Interviewer: The target is the tRNA threonylcarbamoyladenosine biosynthesis protein TsaE from Betaproteobacteria. What are the two starting sequences?

Designer: They are these.
Target, TsaE: MNAPLATLAIELPDAAATDALGARFAAVLRAPLHLQLHGDLGAGKTSFIRATLRALGHTGPVRSPTYAIVEGYSLAPALRASENDSRIAFYHFDFYRFNRDEDWLDAGLRDHFADNAVCAVEWPEQAGELLPPPDLALHLDYAGDGRHARLDAFSERGRECLNALASPAAA
Starting binder, a minibinder of 84 residues: MKNNLSKEEYKEMVKETREILKKIYKLFEKLGLELTEADKDDLEGSLPKVQYPKKQKDEKNYEKKSKQFEKYLKQLIKEKKKQQ

The predicted pose of the binder on its target:
């Protein structure tokens, strides 16, 4: 996992732009996918995930699972309601409080990275080699009064997702 | 992830967390700045927690997280003021 297959840079002038990116991600999302999210506290990682989940039909609160490590959702990703419409498992991980040297992680962690699953992982560097390689990495940075986003694809599945995000809005 | 804390240590950590959050919420109230439920959830999840100090490494980790949180809090205040 050295150089990405593709990269996309996006200016996010305000919080609404972060929400819109999350909604667009939801529109092109297909399982399986491993997304890693990078950025400082408040850079927009959880907001992106919250917007994605809301666009996939989740109506309850979305809190990053900084203590529980993982939170799962069962969602219907295809709003098109066509053939092959099936539910996906969406797993939101947050390793912010995880200490790789001292904490024990459930041996079943990798079971979450299944064929019907999307895994969105905050603070992946805290878990390191315990995680499978990502398909896609989102980097969020403060940029003046807004944010700067960079998406890096590391697999063919990630590249397909990134290309879909880069397309002008389909009708 | 229940390792490394006694029940007594956990109880004290929870109490300290609640006191810190109360101070933060009062600060925003005094500044006339509104926090949404999402803001409160994000603040609570990001709050640096004092781990029971058994090692020098735990002190440095707490200091790092405290700096991260201070930066976050300053940025949040700045953004909320611009929304007014």
């Amino acid at each position: 996992m050295n150089a990405p297959l593709a990269t996309l840079a996006i200016e996010l002038p305000d919080a609404a732009a972060t929400d819109a990116l999350g909604a667009r991600f939801a529109a092109v999302l297909r399982a399986p996918l491993h997304l890693q999210l990078h950025g400082d506290l408040g850079a927009g990682k959880t907001s992106f995930i919250r917007a994605t989940l809301r666009a996939l039909g989740h109506t309850g609160p979305v809190r990053s699972p900084t203590y529980a490590i993982v939170e799962g959702y069962s969602l219907a990703p295809a709003l098109r309601a066509s053939e092959n419409d099936s539910r996906i498992a969406f797993y939101h991980f947050d390793f912010y409080r995880f200490n790789r040297d001292e904490d024990w992680l459930d041996a079943g962690l990798r079971d979450h990275f299944a064929d019907n699953a999307v895994c969105a992982v905050e603070w992946p560097e805290q878990a390191g080699e315990l995680l499978p390689p990502p398909d896609l990495a989102l980097h969020l940075d403060y940029a003046g009064d807004g944010r700067h986003a960079r998406l890096d694809a590391f697999s063919e599945r990630g590249r397909e997702c990134l290309n879909a995000l880069a397309s002008p809005a389909a009708a | 992830m229940k390792n490394n804390l006694s029940k007594e240590e956990y109880k004290e950590m929870v109490k300290e967390t609640r006191e810190i959050l109360k101070k933060i919420y009062k600060l925003f109230e005094k500044l006339g700045l509104e926090l949404t439920e999402a803001d409160k959830d994000d603040l609570e999840g990001s709050l640096p927690k004092v781990q029971y100090p058994k090692k020098q490494k735990d002190e440095k980790n707490y200091e790092k997280k405290s700096k991260q949180f201070e930066k976050y809090l300053k940025q949040l205040i700045k953004e909320k003021k611009k929304q007014q």
Every structure and effect discussed here comes from a prediction model's view of the interface, and no experiment has confirmed any of it.

Interviewer: The first variant is Gly45→Ser. What does Gly45 do beforehand?

Designer: It sits in the binder's helix 2, where its backbone hydrogen-bonds to the target's Thr66 and Arg97. By the score, the variant is level with the parent sequence, which therefore stays in place. Ser45 keeps both backbone bonds, and its side chain adds a hydrogen bond to the backbone of the target's Ser64. Serine is small and polar, so it probably fits here without disturbing anything, but the extra bond brings no visible gain.

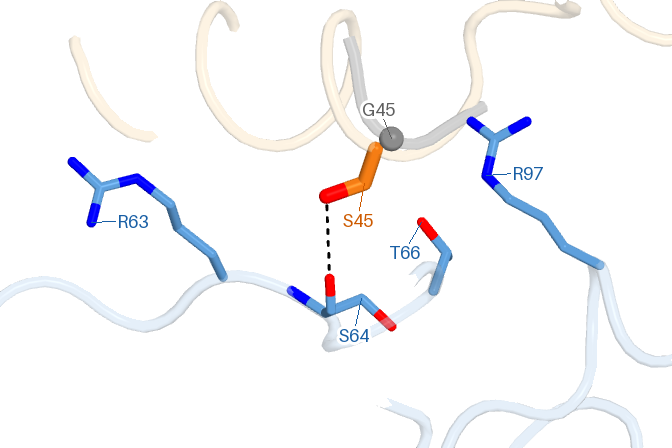
Close-up of Gly45→Ser, with the old side chain in gray, the new one in orange and the target's Arg63, Ser64, Thr66 and Arg97 in blue. In every panel, a dashed line is a polar contact in that particular model; the text counts only contacts that most of the models share.

Interviewer: Next, from the same parent sequence, come Glu79→Gln and Lys82→Arg. What do the old residues touch?

Designer: Both are in helix 3. Glu79 forms a salt bridge with the target's Arg147, while Lys82 packs against Asp145 and pairs with its charge. The variant ranks far lower, so the parent sequence is kept. The model finds no trustworthy placement for it, which leaves no new contacts to read. Gln79 gives up a negative charge facing an arginine, whereas Arg82 keeps its positive one. That makes the first swap the likelier problem, but the two aren't tested apart.

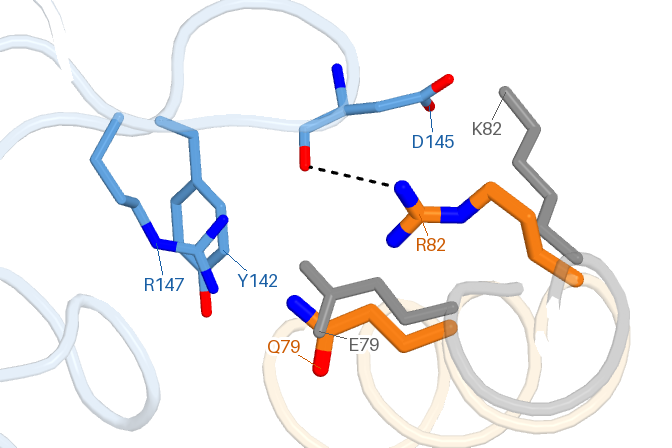
Close-up of Lys82→Arg and Glu79→Gln, with the target's Tyr142, Asp145 and Arg147.

Interviewer: Now Ala38→Asp, together with Glu79→Tyr. Where do those positions stand?

Designer: Ala38, in helix 2, packs on the target's Arg50. Glu79 still holds its salt bridge with Arg147. Together the swaps are predicted to stabilize the complex, and this variant becomes the parent sequence. Asp38 still packs on Arg50 and now forms salt bridges with both Arg50 and Arg54. Tyr79 packs on the target's Ala15 and Arg147 and hydrogen-bonds to the backbone of Ala15. A negative charge facing two arginines is a plausible source of the gain, though the pair can't be separated here.

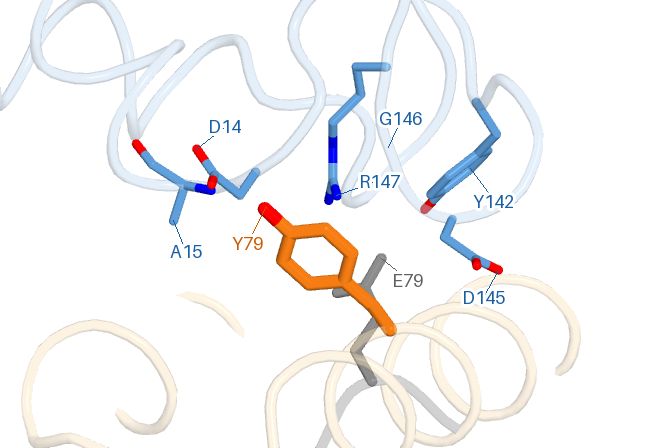
Close-up of Glu79→Tyr, with the target's Asp14, Ala15, Tyr142, Asp145, Gly146 and Arg147.

Interviewer: Tyr72→Gln is tried alone. What is Tyr72 doing?

Designer: From helix 3, it packs on the target's Leu41 and Gly42. The swap is expected to hurt badly, and the parent sequence stands. No dependable pose comes back for the variant. Since nothing else changes, the loss belongs to this position. Glutamine is polar and lacks the aromatic ring, so it probably can't replace tyrosine's packing against the loop.

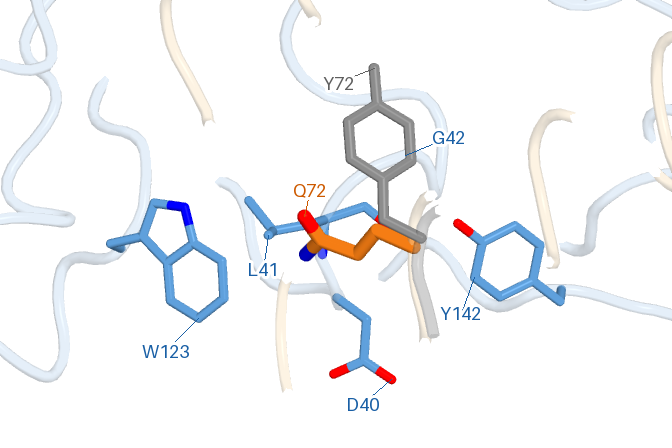
Close-up of Tyr72→Gln, the variant laid onto the earlier design's pose, with the target's Asp40, Leu41, Gly42, Trp123 and Tyr142.

Interviewer: Three swaps in helix 2 follow: Asp38→Tyr, Asp42→Trp and Lys49→Asp. What is at stake?

Designer: Asp38 bridges to the target's Arg50 and Arg54, Asp42 pairs with Arg50 as well, and Lys49 only grazes Arg97. The variant is inferior by a wide margin, so it is dropped. Its predicted binding mode is too uncertain to interpret. Two negative charges facing arginines are replaced by aromatic rings, which likely costs the charge pairing. How much each swap contributes is unknown.

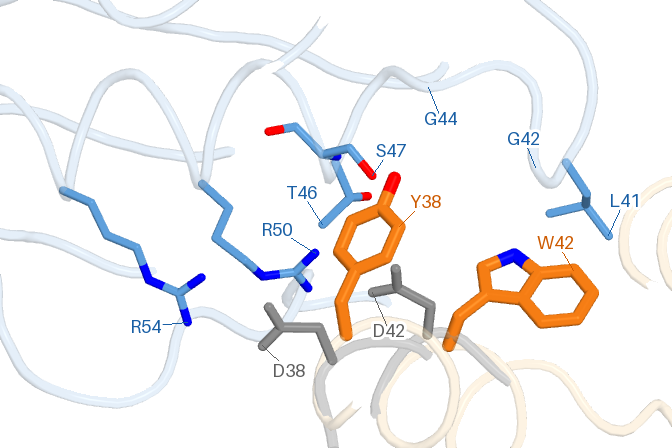
Close-up of Asp38→Tyr and Asp42→Trp, the variant laid onto the earlier design's pose, with the target's Leu41, Gly42, Gly44, Thr46, Ser47, Arg50 and Arg54.

Interviewer: What about Asp42→Glu, Lys49→Glu and Gln75→Leu?

Designer: Asp42 holds its salt bridge with the target's Arg50, Lys49 has its slight contact with Arg97, and Gln75, in helix 3, packs on Tyr142. Again the ranking falls a long way, and the parent sequence remains. The model can't place the variant with confidence. Glu42 keeps the negative charge but is longer, Glu49 reverses a charge, and Leu75 loses polarity. The charge reversal is the most drastic change in chemistry, but nothing here proves it responsible.

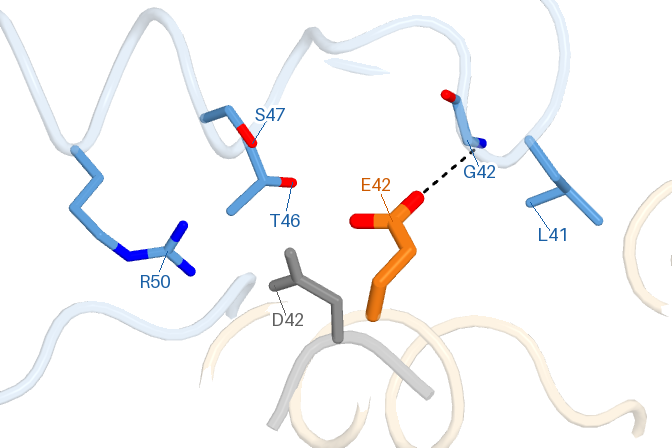
Close-up of Asp42→Glu, with the target's Leu41, Gly42, Thr46, Ser47 and Arg50.

Interviewer: Then Glu44→Asp and Ser46→Arg, both in helix 2. What do they replace?

Designer: Glu44 makes only a marginal contact with the target's Arg97, while Ser46 packs on Leu41. The variant is predicted to destabilize the complex severely, so the parent sequence carries on. There is no reliable interface to describe. Glu44→Asp is a mild change that keeps the charge. Putting a large, charged arginine where a small serine meets a leucine looks more disruptive, but that is an inference from a paired test.

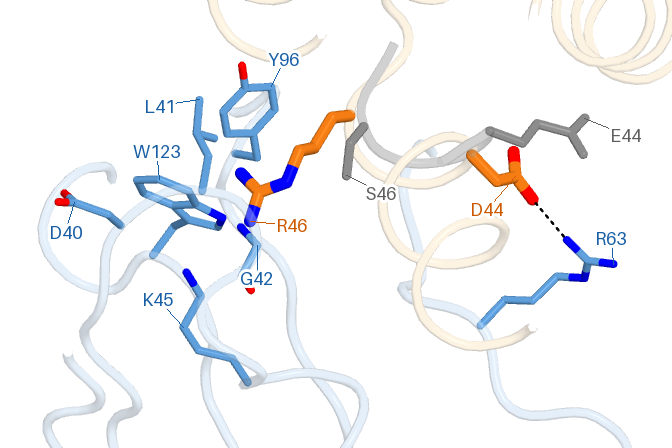
Close-up of Ser46→Arg and Glu44→Asp, with the target's Asp40, Leu41, Gly42, Lys45, Arg63, Tyr96 and Trp123.

Interviewer: Asp41→Glu and Tyr79→Pro come next. What are their roles?

Designer: Asp41, in helix 2, packs on the target's Arg63 and forms a salt bridge with it. Tyr79 packs on Ala15 and Arg147 and hydrogen-bonds to the backbone of Ala15. By the score this variant is much inferior, and it isn't carried forward. The prediction offers no firm pose. Glu41 retains its charge, whereas proline fits poorly inside a helix, so Pro79 is the likelier cause.

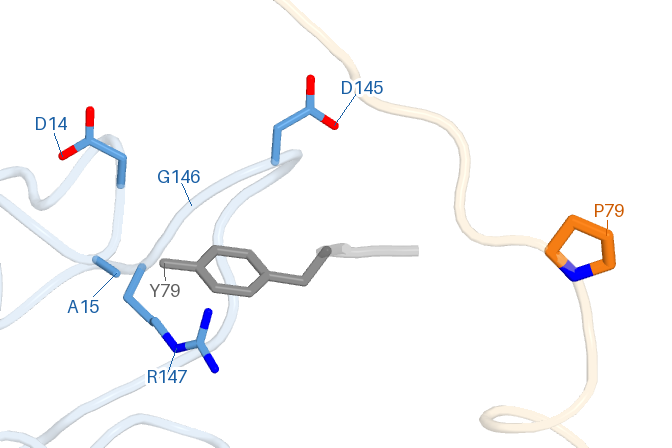
Close-up of Tyr79→Pro, the variant laid onto the earlier design's pose, with the target's Asp14, Ala15, Asp145, Gly146 and Arg147.

Interviewer: Asp38→Tyr returns, this time with Gln68→Met. What does Gln68 contribute?

Designer: Gln68, in helix 3, hydrogen-bonds to the target's Tyr96, and Asp38 has its salt bridges with Arg50 and Arg54. The variant ranks far below the parent sequence, which is retained. Where it would sit on the target is left unresolved. Tyr38 has no negative charge for the arginines, and Met68 is nonpolar where glutamine forms a hydrogen bond. Either loss could matter.

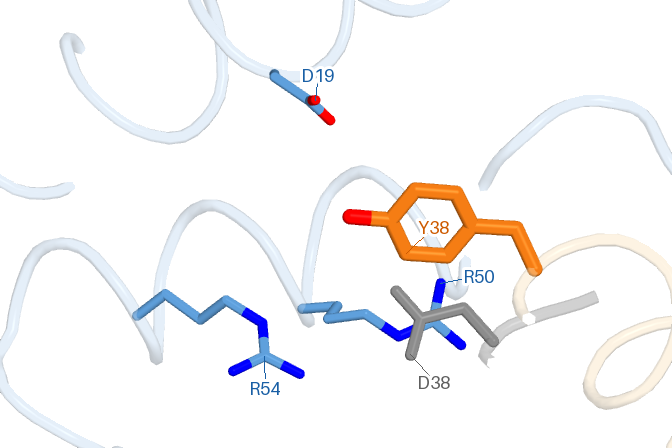
Close-up of Asp38→Tyr, with the target's Asp19, Arg50 and Arg54.

Interviewer: Consider Leu47→Ile, Lys65→Glu and Tyr72→Leu. What do those three do?

Designer: Leu47, in helix 2, uses its backbone to hydrogen-bond to the target's Arg97. In helix 3, Lys65 packs on Tyr96 and hydrogen-bonds to its backbone, and Tyr72 packs on Leu41 and Gly42. The combination is expected to hurt greatly, so the parent sequence is unchanged. No credible set of contacts emerges. Leu72 is hydrophobic but lacks the aromatic ring, and Glu65 reverses a charge. Both are plausible culprits, while Ile47 is the gentlest change.

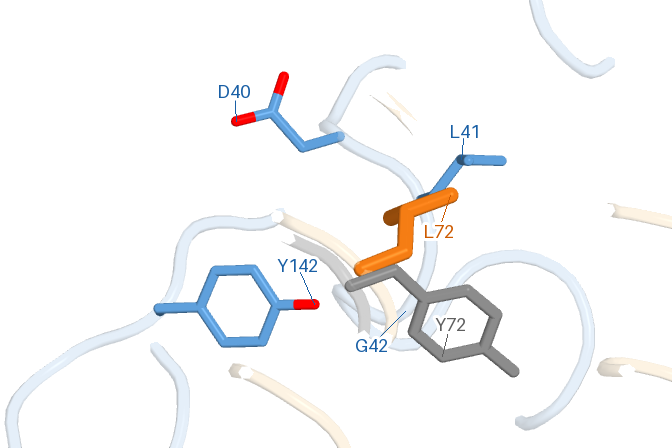
Close-up of Tyr72→Leu, the variant laid onto the earlier design's pose, with the target's Asp40, Leu41, Gly42 and Tyr142.

Interviewer: And Asp38→Arg with Glu44→Thr and Gln83→Tyr?

Designer: Asp38 is the main contact of the three, bridging to the target's Arg50 and Arg54. Glu44 just reaches Arg97, and Gln83, in helix 3, lightly meets Asp14 and Ala15. The variant drops far down the ranking and is set aside. Its pose is too doubtful to use. Arg38 puts a positive charge beside two others, so repulsion is a reasonable explanation, though the other swaps may add to the loss.

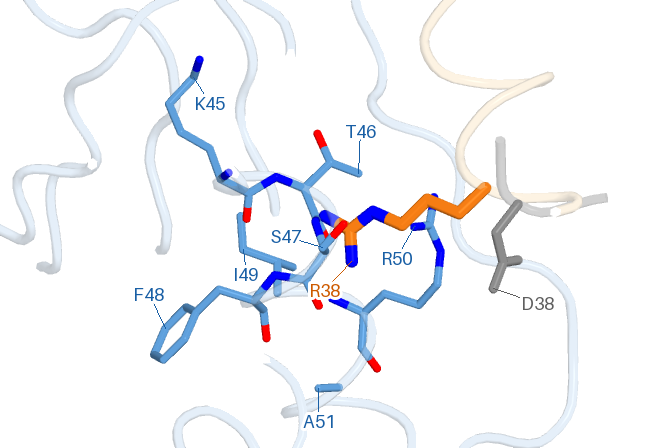
Close-up of Asp38→Arg, the variant laid onto the earlier design's pose, with the target's Lys45, Thr46, Ser47, Phe48, Ile49, Arg50 and Ala51.

Interviewer: Next are Gln68→His and Tyr79→Leu, both in helix 3. What could change?

Designer: Gln68 hydrogen-bonds to the target's Tyr96. Tyr79 packs on Ala15 and Arg147 and hydrogen-bonds to the backbone of Ala15. The swaps are predicted to be strongly destabilizing, and the parent sequence holds. The model doesn't commit to an arrangement. Leu79 can't hydrogen-bond through its side chain, which may contribute, but the contacts don't explain so large a fall.

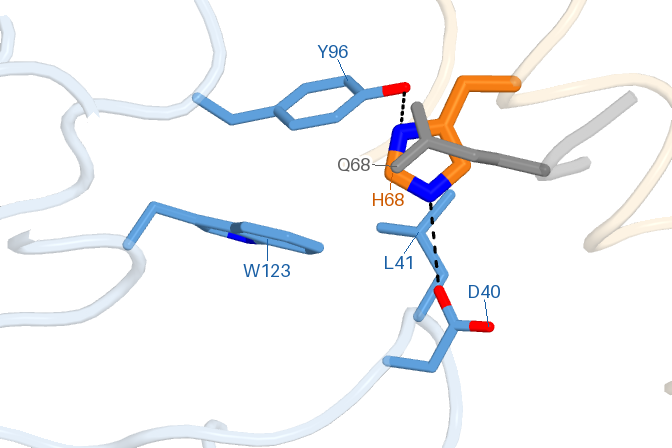
Close-up of Gln68→His, with the target's Asp40, Leu41, Tyr96 and Trp123.

Interviewer: How about Leu47→Thr and Phe69→Ser?

Designer: Leu47's listed contact is a backbone hydrogen bond to the target's Arg97. Phe69, in helix 3, has only a faint contact with Leu41. The score puts this variant far behind, so the parent sequence continues. Once more, the placement can't be trusted. Both swaps trade a hydrophobic side chain for a smaller, polar one. Those side chains may matter more for holding the binder together than for touching the target, but the contacts can't confirm it.

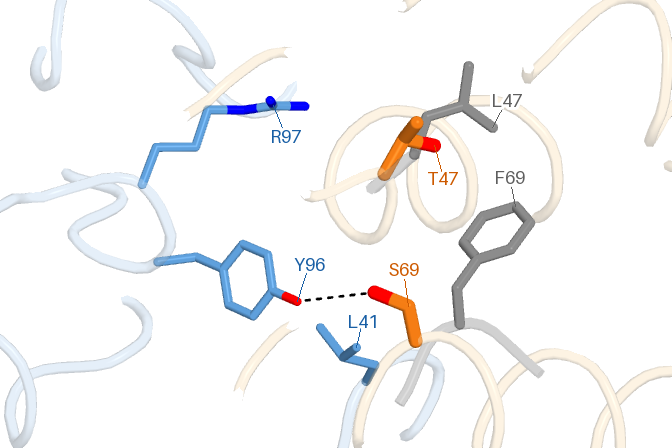
Close-up of Leu47→Thr and Phe69→Ser, with the target's Leu41, Tyr96 and Arg97.

Interviewer: Then Asp41→Tyr, Gln68→Met and Tyr72→Leu. What do they replace?

Designer: Asp41 packs on and pairs with the target's Arg63, Gln68 hydrogen-bonds to Tyr96, and Tyr72 packs on Leu41 and Gly42. This variant, too, is inferior by a large margin and goes no further. It yields no interface worth reading. Tyr41 removes the negative charge facing Arg63, a likely cost, but three contacts are disturbed at once and the blame can't be divided.

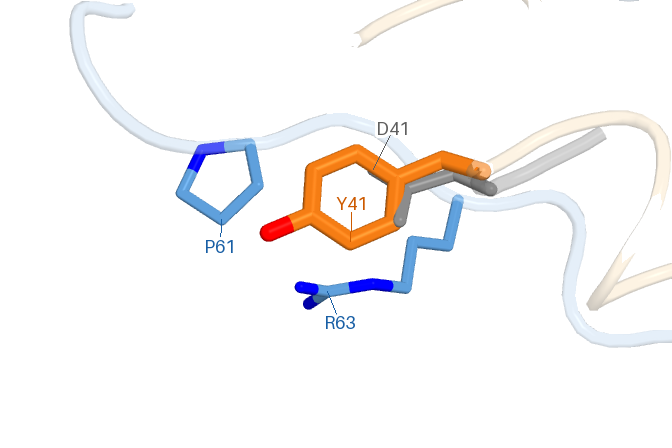
Close-up of Asp41→Tyr, the variant laid onto the earlier design's pose, with the target's Pro61 and Arg63.

Interviewer: Asn4→His, Gly45→Ser and Tyr79→Glu are combined next. What is there before?

Designer: Asn4, in a loop, has no stable contact with the target. Gly45 makes its backbone hydrogen bonds to Thr66 and Arg97, and Tyr79 has its contacts with Ala15 and Arg147. The variant ranks higher and becomes the parent sequence. His4 still has no lasting contact. Ser45 keeps the backbone bonds and adds one from its side chain to the backbone of Ser64. Glu79 restores the salt bridge with Arg147, and Gln68 now also packs on Leu41. The regained charge pairing may help, but the three swaps share the credit.

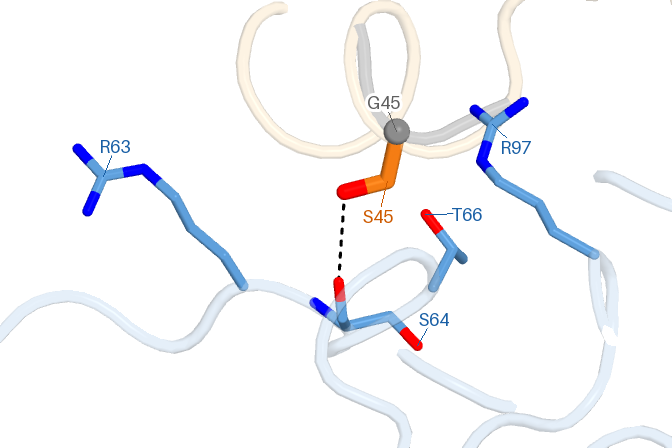
Close-up of Gly45→Ser, with the target's Arg63, Ser64, Thr66 and Arg97.

Interviewer: From that sequence, the swaps are Asp42→Glu, Lys57→Ala and Lys82→Ala. Which contacts are involved?

Designer: All three residues form salt bridges: Asp42 with the target's Arg50, Lys57, in a loop, with Asp101, and Lys82, in helix 3, with Asp145. The variant is inferior by the score, plainly though not drastically, and the parent sequence survives. Glu42 merely brushes Gly42, and neither alanine keeps a steady contact. Ser45 also loses its bond to the backbone of Ser64. Losing three charge pairs at once is the probable reason.

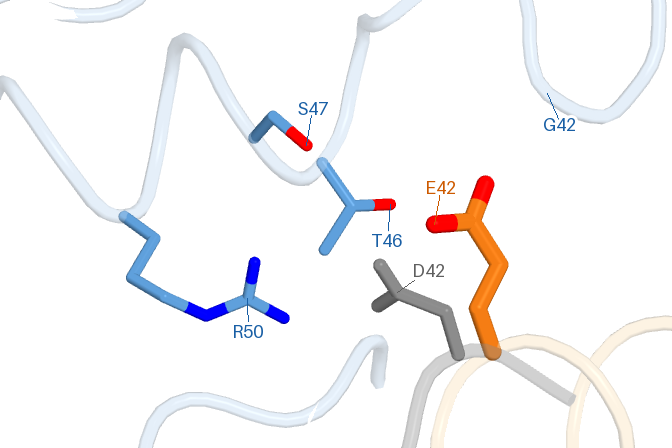
Close-up of Asp42→Glu, with the target's Gly42, Thr46, Ser47 and Arg50.

Interviewer: Pro48→Ala is a single swap. What does Pro48 touch?

Designer: Nothing steadily, although it lies in helix 2 among residues that do. The swap is predicted to stabilize the complex by a large margin, and the variant becomes the parent sequence. Ala48 makes no steady contact either. Instead the whole pose shifts: His4 packs on the target's Asn99, Tyr10 on Tyr67 and Lys49 on Leu41, while Ser45 loses its hydrogen bonds to Ser64, Thr66 and Arg97. Alanine suits a helix better than proline, so the effect is probably indirect, through the binder's shape.

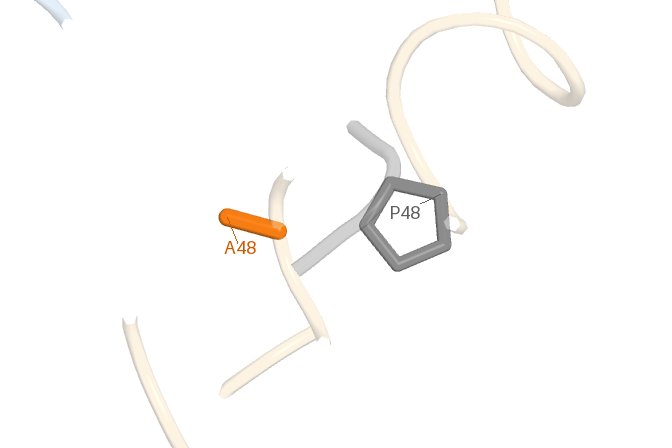
Close-up of Pro48→Ala, where no target residue is close enough to be drawn.

Interviewer: With every variant covered, which sequence is best overall?

Designer: The Pro48→Ala variant, which is predicted to be far superior to the starting design.
Final binder: MKNHLSKEEYKEMVKETREILKKIYKLFEKLGLELTEDDKDDLESSLAKVQYPKKQKDEKNYEKKSKQFEKYLKQLIKEKKKQQ

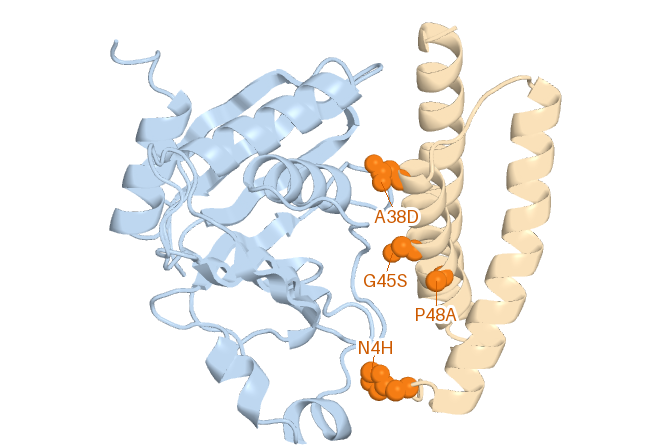
The whole final complex, with the target in pale blue, the binder in pale orange and the side chains that differ from the start shown as orange spheres.

Interviewer: What does this target want from a binder?

Designer: The predictions favor matching its charges. In helix 2, Asp38 and Asp42 face Arg50, with Asp38 also reaching Arg54, and Asp41 faces Arg63. Short acidic side chains suit these places. Tyrosine or arginine at 38, tyrosine at 41 and tryptophan at 42 all appear in losing variants, as does the longer glutamate at 41 and 42, though always alongside other swaps. At the far end of helix 3, Glu79 pairs with Arg147 and Lys82 with Asp145. Tyrosine is tolerated at 79 in one improved variant, so that charge isn't strictly essential.

Interviewer: And away from the charged pairs?

Designer: Tyr72 has the clearest evidence for an aromatic residue, because glutamine fails there on its own. Lys49 and Lys65 pack around Leu41, Tyr96 and Trp123 in the final model, and Lys49 also pairs with Asp94. Acidic replacements at either position occur only in losing variants. Gln68 suits a polar spot near Asp40 and Leu41, while methionine and histidine appear there only in failures. Position 45 accepts glycine or serine about equally.

Interviewer: What should a designer avoid?

Designer: Reversing charges opposite the target's arginines or aspartates, giving up the ring at 72, and placing proline within the binding helices. Pro48→Ala, tested alone, suggests that a residue touching nothing can still decide how well its neighbors reach the target. Where swaps came together, the lesson for each position remains provisional.